Shaping a nanobody against a Deinococcus SUF system FeS assembly protein

The surface this nanobody covers on the Deinococcus SUF system FeS assembly protein has two main parts: the N-terminus with its adjoining helix, and a later stretch of loop and helix. Both mix hydrophobic side chains with acidic ones.

Target sequence: MLPEALARQIITDHSQHPRGRGEIAGVPHATRENPGCGDQVTVWARVEGGRLLEVRFTGRGCAISQASASLMTQALAGKGLEEARALAARYRAMVMGEAPPDPALGDLVALGGVSRLHARRKCALLAWQALEAALAGPHE

Starting nanobody: QVQLQESGGGLVQPGGSLRLSCAASGTIYGLAFMGWYRQAPGKERELVASILSSGSTIYAESVEGRFTISRDNVKNTLYLQMNSLKPEDTAMYYCRDYITESWGQGTQVTVSS

The predicted pose of the binder on its target:
């Protein structure tokens, strides 16, 4: 597990300088909200040949929701769909406190401390839920 | 167990350059999350630079633009290129593996005329 100070620096960096912010024309997208925190995230997913070639997001919210979305786009770009779903499942297990942080998650391990912040788990999962919805079929 | 051995320190004049190396052995996850720290006499150990799994880097404000952290996963070695050295850069420099929370024994850098 990363030192708390380093994890906070990573979260701050991704929330203030998001990777993959923007839209993608003509591809599946979905929006998810967390009304309790005022978070809103829309995720676009470009899939070709069974690969998630590009993921982008827009939205607003707390640093955890924005950093999670940014880290997601970085982690999943170019992955096969099966690999992407496996990584998403591993990330969810870490956030829910069902598994320890795993270095296979790459920089996503910065969000490992969220498992101890039960109120923030929804924030950390929001973008990933939007991605699941986008991959499941046409939405808004 | 991870073992970290720093080298490349020495005495250098202000404005000079040094390249520090940290040879790693026994790593479980390679050099995925690594950092350089330094400690001047009478001061606490402070972060100098970190490199993350993605390759993203983080620098202390005092060294940004002058120092560059990098890694070579084939040689299992972490580097710190230190340019435009100043007397305030004088310290013992330590390599750290964040995954195992391991430290090297340090290499001394002294910047003096």
């Amino acid at each position: 597990m990363l030192p708390e100070a380093l994890a906070r620096q990573i979260i701050t960096d991704h929330s203030q300088h998001p990777r993959g912010r923007g839209e993608i024309a003509g591809v599946p997208h979905a929006t998810r909200e967390n009304p309790g925190c005022g978070d809103q995230v829309t995720v676009w997913a470009r899939v070709e040949g069974g690969r998630l070639l590009e993921v982008r997001f827009t939205g607003r919210g707390c640093a955890i929701s924005q950093a999670s979305a940014s880290l997601m786009t970085q982690a999943l770009a170019g992955k096969g769909l099966e690999e992407a779903r496996a990584l998403a499942a591993r990330y969810r297990a870490m956030v829910m406190g069902e598994a320890p942080p795993d270095p296979a998650l790459g920089d996503l391990v910065a969000l490992g401390g969220v498992s101890r912040l039960h109120a923030r788990r929804k924030c950390a999962l929001l973008a990933w839920q939007a991605l699941e919805a986008a991959l499941a079929g046409p939405h808004e | 167990q991870v073992q970290l051995q720093e080298s490349g320190g020495g005495l250098v004049q202000p404005g000079g350059s040094l390249r520090l190396s940290c040879a790693a052995s026994g790593t479980i996850y390679g050099l995925a999350f690594m950092g350089w720290y330094r400690q001047a006499p009478g001061k606490e150990r402070e972060l100098v630079a970190s490199i993350l799994s993605s390759g993203s880097t983080i620098y202390a404000e005092s060294v940004e633009g002058r120092f560059t952290i990098s890694r070579d996963n084939v040689k299992n070695t972490l580097y710190l290129q230190m340019n435009s050295l100043k007397p305030e850069d004088t310290a013992m420099y330590y390599c750290r593996d964040y995954i195992t929370e391991s430290w090297g024994q340090g290499t001394q850098v002294t910047v003096s005329s």

Every verdict on binding is a prediction from a modelled interface, with structures and outcomes computed rather than measured. Numbering runs sequentially along each chain, not by an antibody scheme. Each mutant is made from and compared with the baseline, the best design so far.

Ser54Tyr + Arg96Phe ranks far worse than the starting design. Ser54 in CDR2 hydrogen bonds to target Asp107 through both backbone and side chain, while Arg96 in CDR3 only grazes target Pro3. The mutant has no reliable pose. A bulky ring may not fit where the serine sits, but either swap could be responsible.

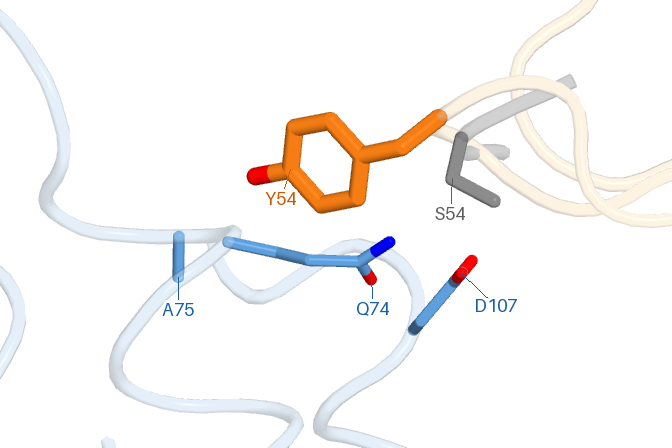
Ser54Tyr, with the old side chain gray, the new one orange, and target Gln74, Ala75 and Asp107 blue. Dashes in these pictures mark polar contacts in a single prediction; the description keeps to bonds found in a majority of the models.

Tyr29Leu + Arg96Met is predicted to impair binding severely. In the baseline, Tyr29 of CDR1 lies against target Pro103, a common pairing of ring and proline. Again the model cannot place the mutant with confidence. Both mutants so far remove Arg96, which may matter more than its slight contact suggests.

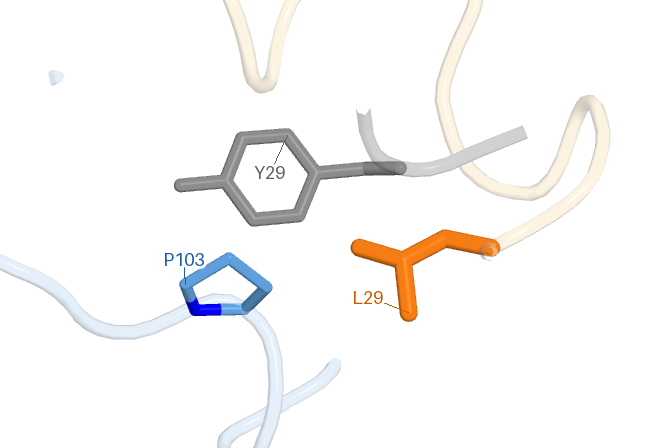
Tyr29Leu beside target Pro103.

With Ser50Thr + Ser53Thr, the modelled interface deteriorates. Each CDR2 serine gains a methyl group. Thr50 presses on target Leu6, which Ser50 only brushes, and Thr53 keeps the contact with target Gly106 and the backbone hydrogen bond to Asp107. Binder Glu101 gains a hydrogen bond to the backbone of target Met1, while binder Phe33 loses target Gly106. These mixed changes do not clearly explain the drop.

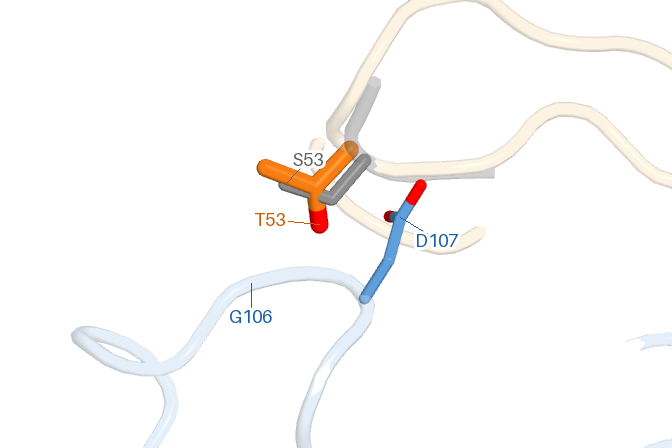
Ser53Thr with target Gly106 and Asp107.

Ser53Thr + Ser54Asn ranks far worse, and no dependable pose emerges. Since Thr53 keeps its contacts in the previous mutant, suspicion falls on Asn54. Asparagine is polar too, but its longer amide may not reproduce the serine hydroxyl's bond to target Asp107.

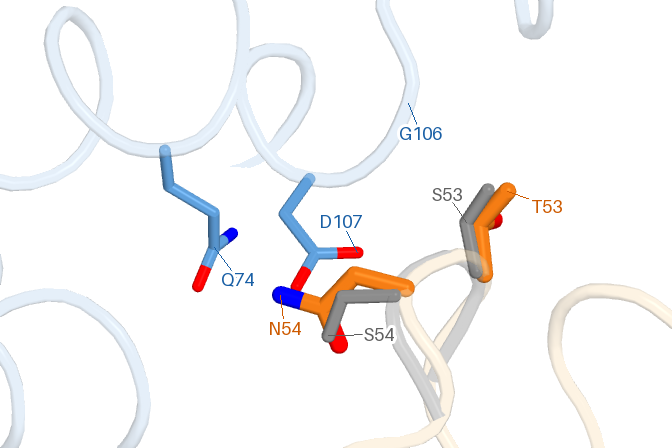
Ser54Asn and Ser53Thr laid onto the earlier design's pose, with target Gln74, Gly106 and Asp107.

Phe33Leu + Ser53Ala is predicted to improve binding and becomes the baseline. Phe33 in CDR1 rests on target Leu2, Gly106, Asp107 and Val109, all of which the smaller leucine only skims. Ala53 retains the contact with target Gly106 and the backbone bond to Asp107, neither of which needs a hydroxyl. Relief of crowding could explain the gain, though neither swap is tested alone.

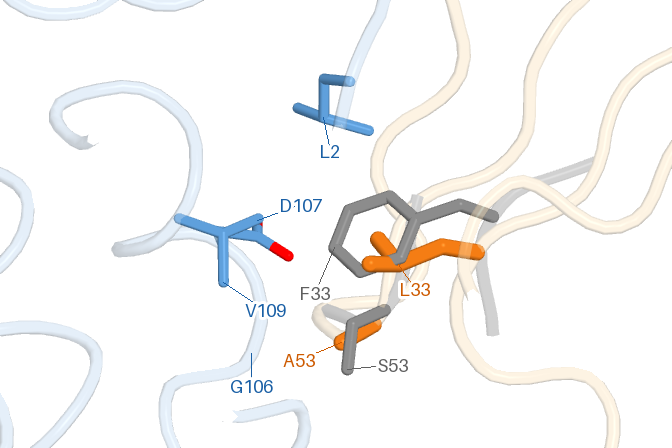
Phe33Leu and Ser53Ala with target Leu2, Gly106, Asp107 and Val109.

Ile58Val + Glu101Leu ranks worse than this new baseline. In CDR2, Ile58 sits against target Gln9, and valine touches both Gln9 and Leu6. Position 101 in CDR3 hardly reaches target Met1 with either side chain. The contacts offer no clear cause, although a leucine with so little to bury against is unlikely to help.

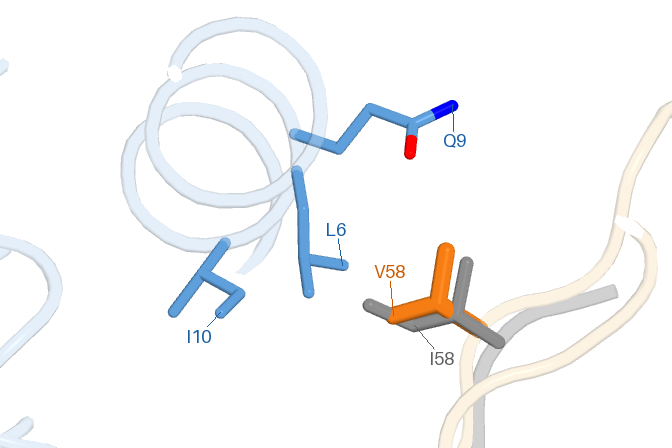
Ile58Val near target Leu6, Gln9 and Ile10.

The modelled interface deteriorates sharply with Tyr29Trp + Leu52Pro, leaving no trustworthy pose. Leu52 in CDR2 normally spans both parts of the site, touching target Ile10 and Asp107. Proline shortens that reach and constrains the backbone, plausibly distorting the loop. The larger ring at position 29, where tyrosine meets target Pro103, may also contribute.

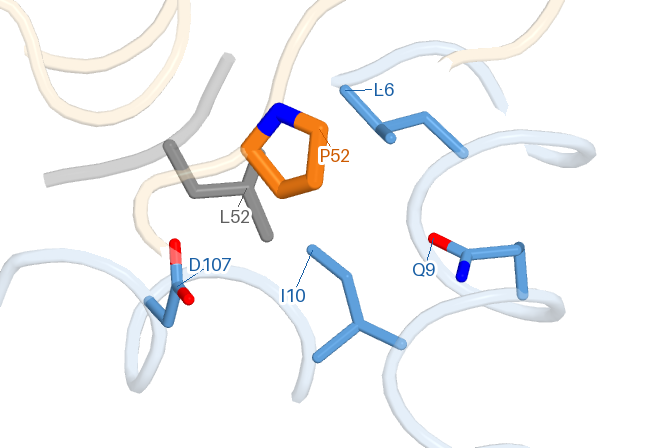
Leu52Pro with target Leu6, Gln9, Ile10 and Asp107.

Ala53Arg + Ser54Asn is predicted to impair binding greatly, and the complex cannot be modelled with confidence. The two small baseline residues fit closely against target Gly106 and Asp107. Arginine might seem a natural partner for an aspartate, but there may be no room for it, and the Ser54 hydroxyl is lost as well.

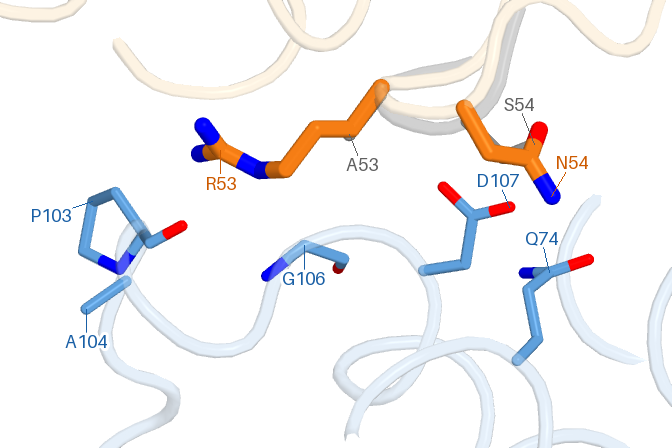
Ala53Arg and Ser54Asn laid onto the earlier design's pose, near target Pro103, Gly106 and Asp107.

Ile58Gln + Tyr98Met ranks worse. Gln58 touches target Gln9 just as isoleucine does. Tyr98 in CDR3 covers target Leu2, Pro3 and Leu6, whereas methionine misses Leu2. Binder Tyr29, Leu33 and Ile99 pick up target Ala104, Leu2 and Asp102 respectively, without rescuing the result. A broad ring may suit this patch better than a flexible chain, though the added polarity at 58 could also cost.

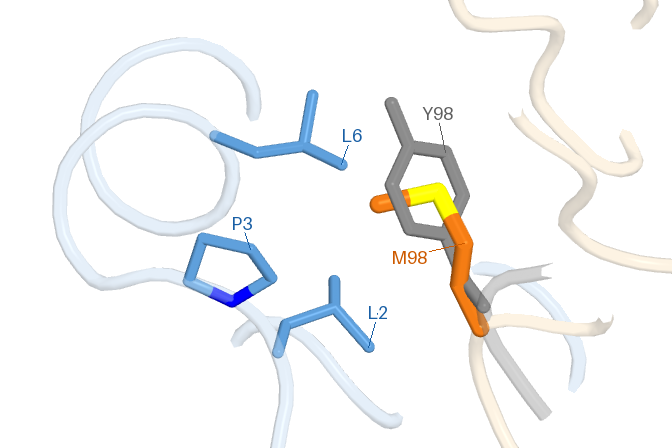
Tyr98Met against target Leu2, Pro3 and Leu6.

For Ala53Pro + Ser56Glu, the modelled interface deteriorates badly. Proline still touches target Gly106, but it has no backbone NH, and the hydrogen bond to Asp107 disappears. Ser56 in CDR2 is only just in reach of target Arg19 and Asp107. Glutamate forms a salt bridge with that arginine and a hydrogen bond to target Gln74, yet brings its negative charge near target Asp13 and Asp107. Repulsion and the lost bond probably outweigh the gains, which include binder Leu33 on target Leu2 and binder Ile58 on target Ile10.

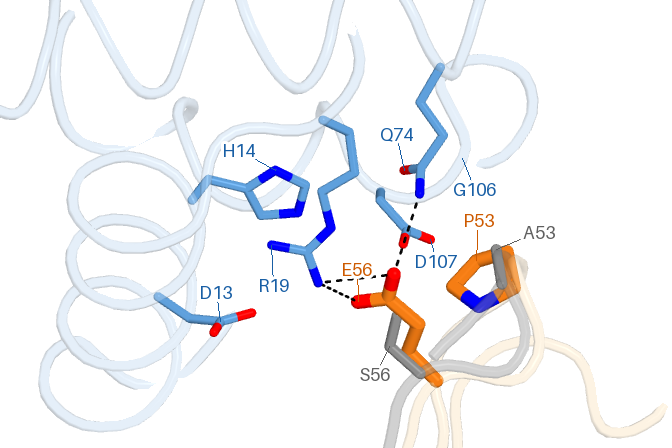
Ser56Glu and Ala53Pro with target Asp13, Arg19, Gln74, Gly106 and Asp107.

Ser50Ala + Ile99Val ranks better, and both swaps enter the baseline. Position 50 lies against target Leu6 before and after, and Val99 in CDR3 keeps isoleucine's contact with target Pro103. Elsewhere, binder Ile58 now reaches target Ile10. Trimming the two side chains may let the surfaces settle closer together.

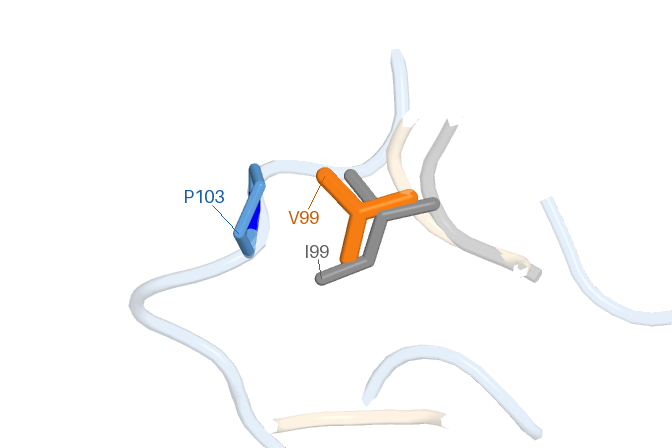
Ile99Val beside target Pro103.

Ala50Ser + Ile58Phe is predicted to improve binding further and takes over as the baseline. Position 50 returns to serine, still against target Leu6. Where Ile58 touches target Leu6 and Ile10, phenylalanine spreads across Leu6, Gln9, Ile10 and Asp13, one face of the N-terminal helix. That wider coverage is the likely source of the gain, though the swap is not isolated.

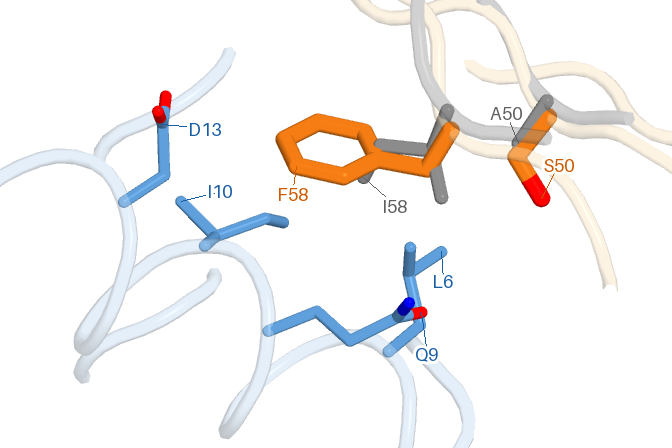
Ile58Phe and Ala50Ser with target Leu6, Gln9, Ile10 and Asp13.

Tyr29Gln + Tyr59Phe ranks about level, so the baseline stays. Tyr29 by now rests on target Pro103 and Ala104, while glutamine makes no lasting contact. Position 59 in CDR2 only grazes target Gln9 with either ring. The Tyr29 contacts therefore seem to contribute little.

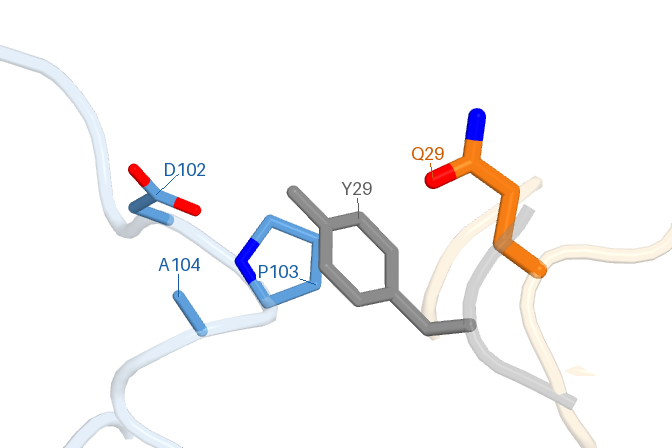
Tyr29Gln near target Asp102, Pro103 and Ala104.

Ser50Thr + Phe58Gly ranks far worse and yields no convincing pose. Glycine removes the entire side chain covering target Leu6, Gln9, Ile10 and Asp13, and loosens the backbone. That is probably the main damage, but Thr50, replacing a serine against target Leu6, also appears in an earlier losing mutant.

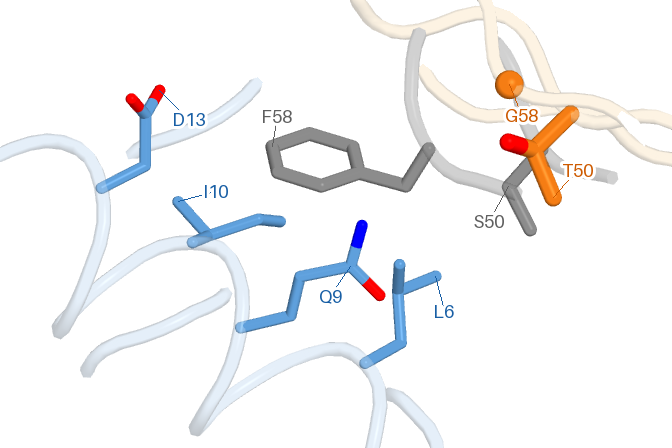
Phe58Gly and Ser50Thr with target Leu6, Gln9, Ile10 and Asp13.

Tyr29Phe + Ser54Met is predicted to impair binding heavily. Phe29 loses steady contact with target Pro103 and Ala104. Met54 leans on target Gln74 and Asp107 and keeps the backbone bond, but the side-chain hydrogen bond to Asp107 is gone. Binder Ala53 also leaves target Gly106, while binder Ser56 gains a hydrogen bond to target Arg19. Since losing the position 29 contacts is tolerated with glutamine, Met54 is the likelier cause.

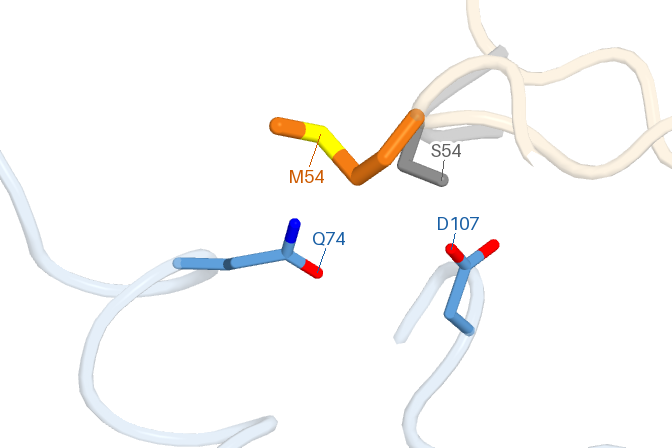
Ser54Met with target Gln74 and Asp107.

Tyr29Leu + Tyr98Trp leaves predicted binding about unchanged and is not kept. Leu29 gives up the tyrosine's contacts, Trp98 covers the same target Leu2, Pro3 and Leu6 as Tyr98, and binder Leu47 gains target Leu6. Tolerance of Leu29 here points to Arg96Met as the problem in the earlier pairing, although the baselines differ.

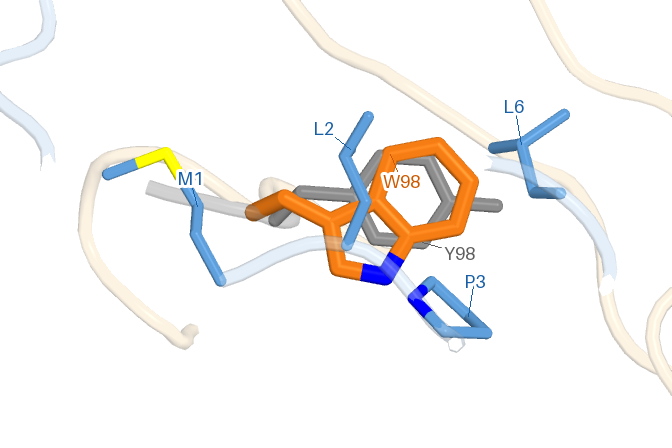
Tyr98Trp with target Met1, Leu2, Pro3 and Leu6.

The best design overall is Phe33Leu + Ser53Ala + Ile58Phe + Ile99Val, with position 50 back at serine. It ranks far better than the start, and its interface is modelled with confidence.

Final sequence: QVQLQESGGGLVQPGGSLRLSCAASGTIYGLALMGWYRQAPGKERELVASILASGSTFYAESVEGRFTISRDNVKNTLYLQMNSLKPEDTAMYYCRDYVTESWGQGTQVTVSS

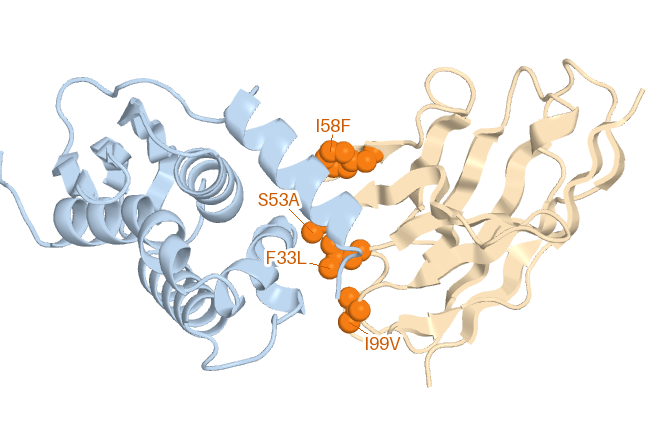
The final complex, with the target pale blue, the binder pale orange, and side chains that differ from the start as orange spheres.

Against this target, the predictions favor a compact CDR2 around target Gly106 and Asp107: leucine at 52, a small residue with a free backbone NH at 53, and serine at 54 to hydrogen bond with the aspartate. They also favor aromatic cover of the target's N-terminal region, with binder Phe58 along the helix and tyrosine or tryptophan at 98 over target Leu2, Pro3 and Leu6. Modest hydrophobic side chains suffice at binder positions 33 and 99, serine or alanine fits at 50, and 29 appears fairly permissive.

Because the swaps come in pairs, the warnings are inferences. On the binder, the predictions argue against enlarging Ser54, putting proline at 52 or 53, shrinking position 58, replacing Arg96, or placing negative charge near the target's Asp13 and Asp107.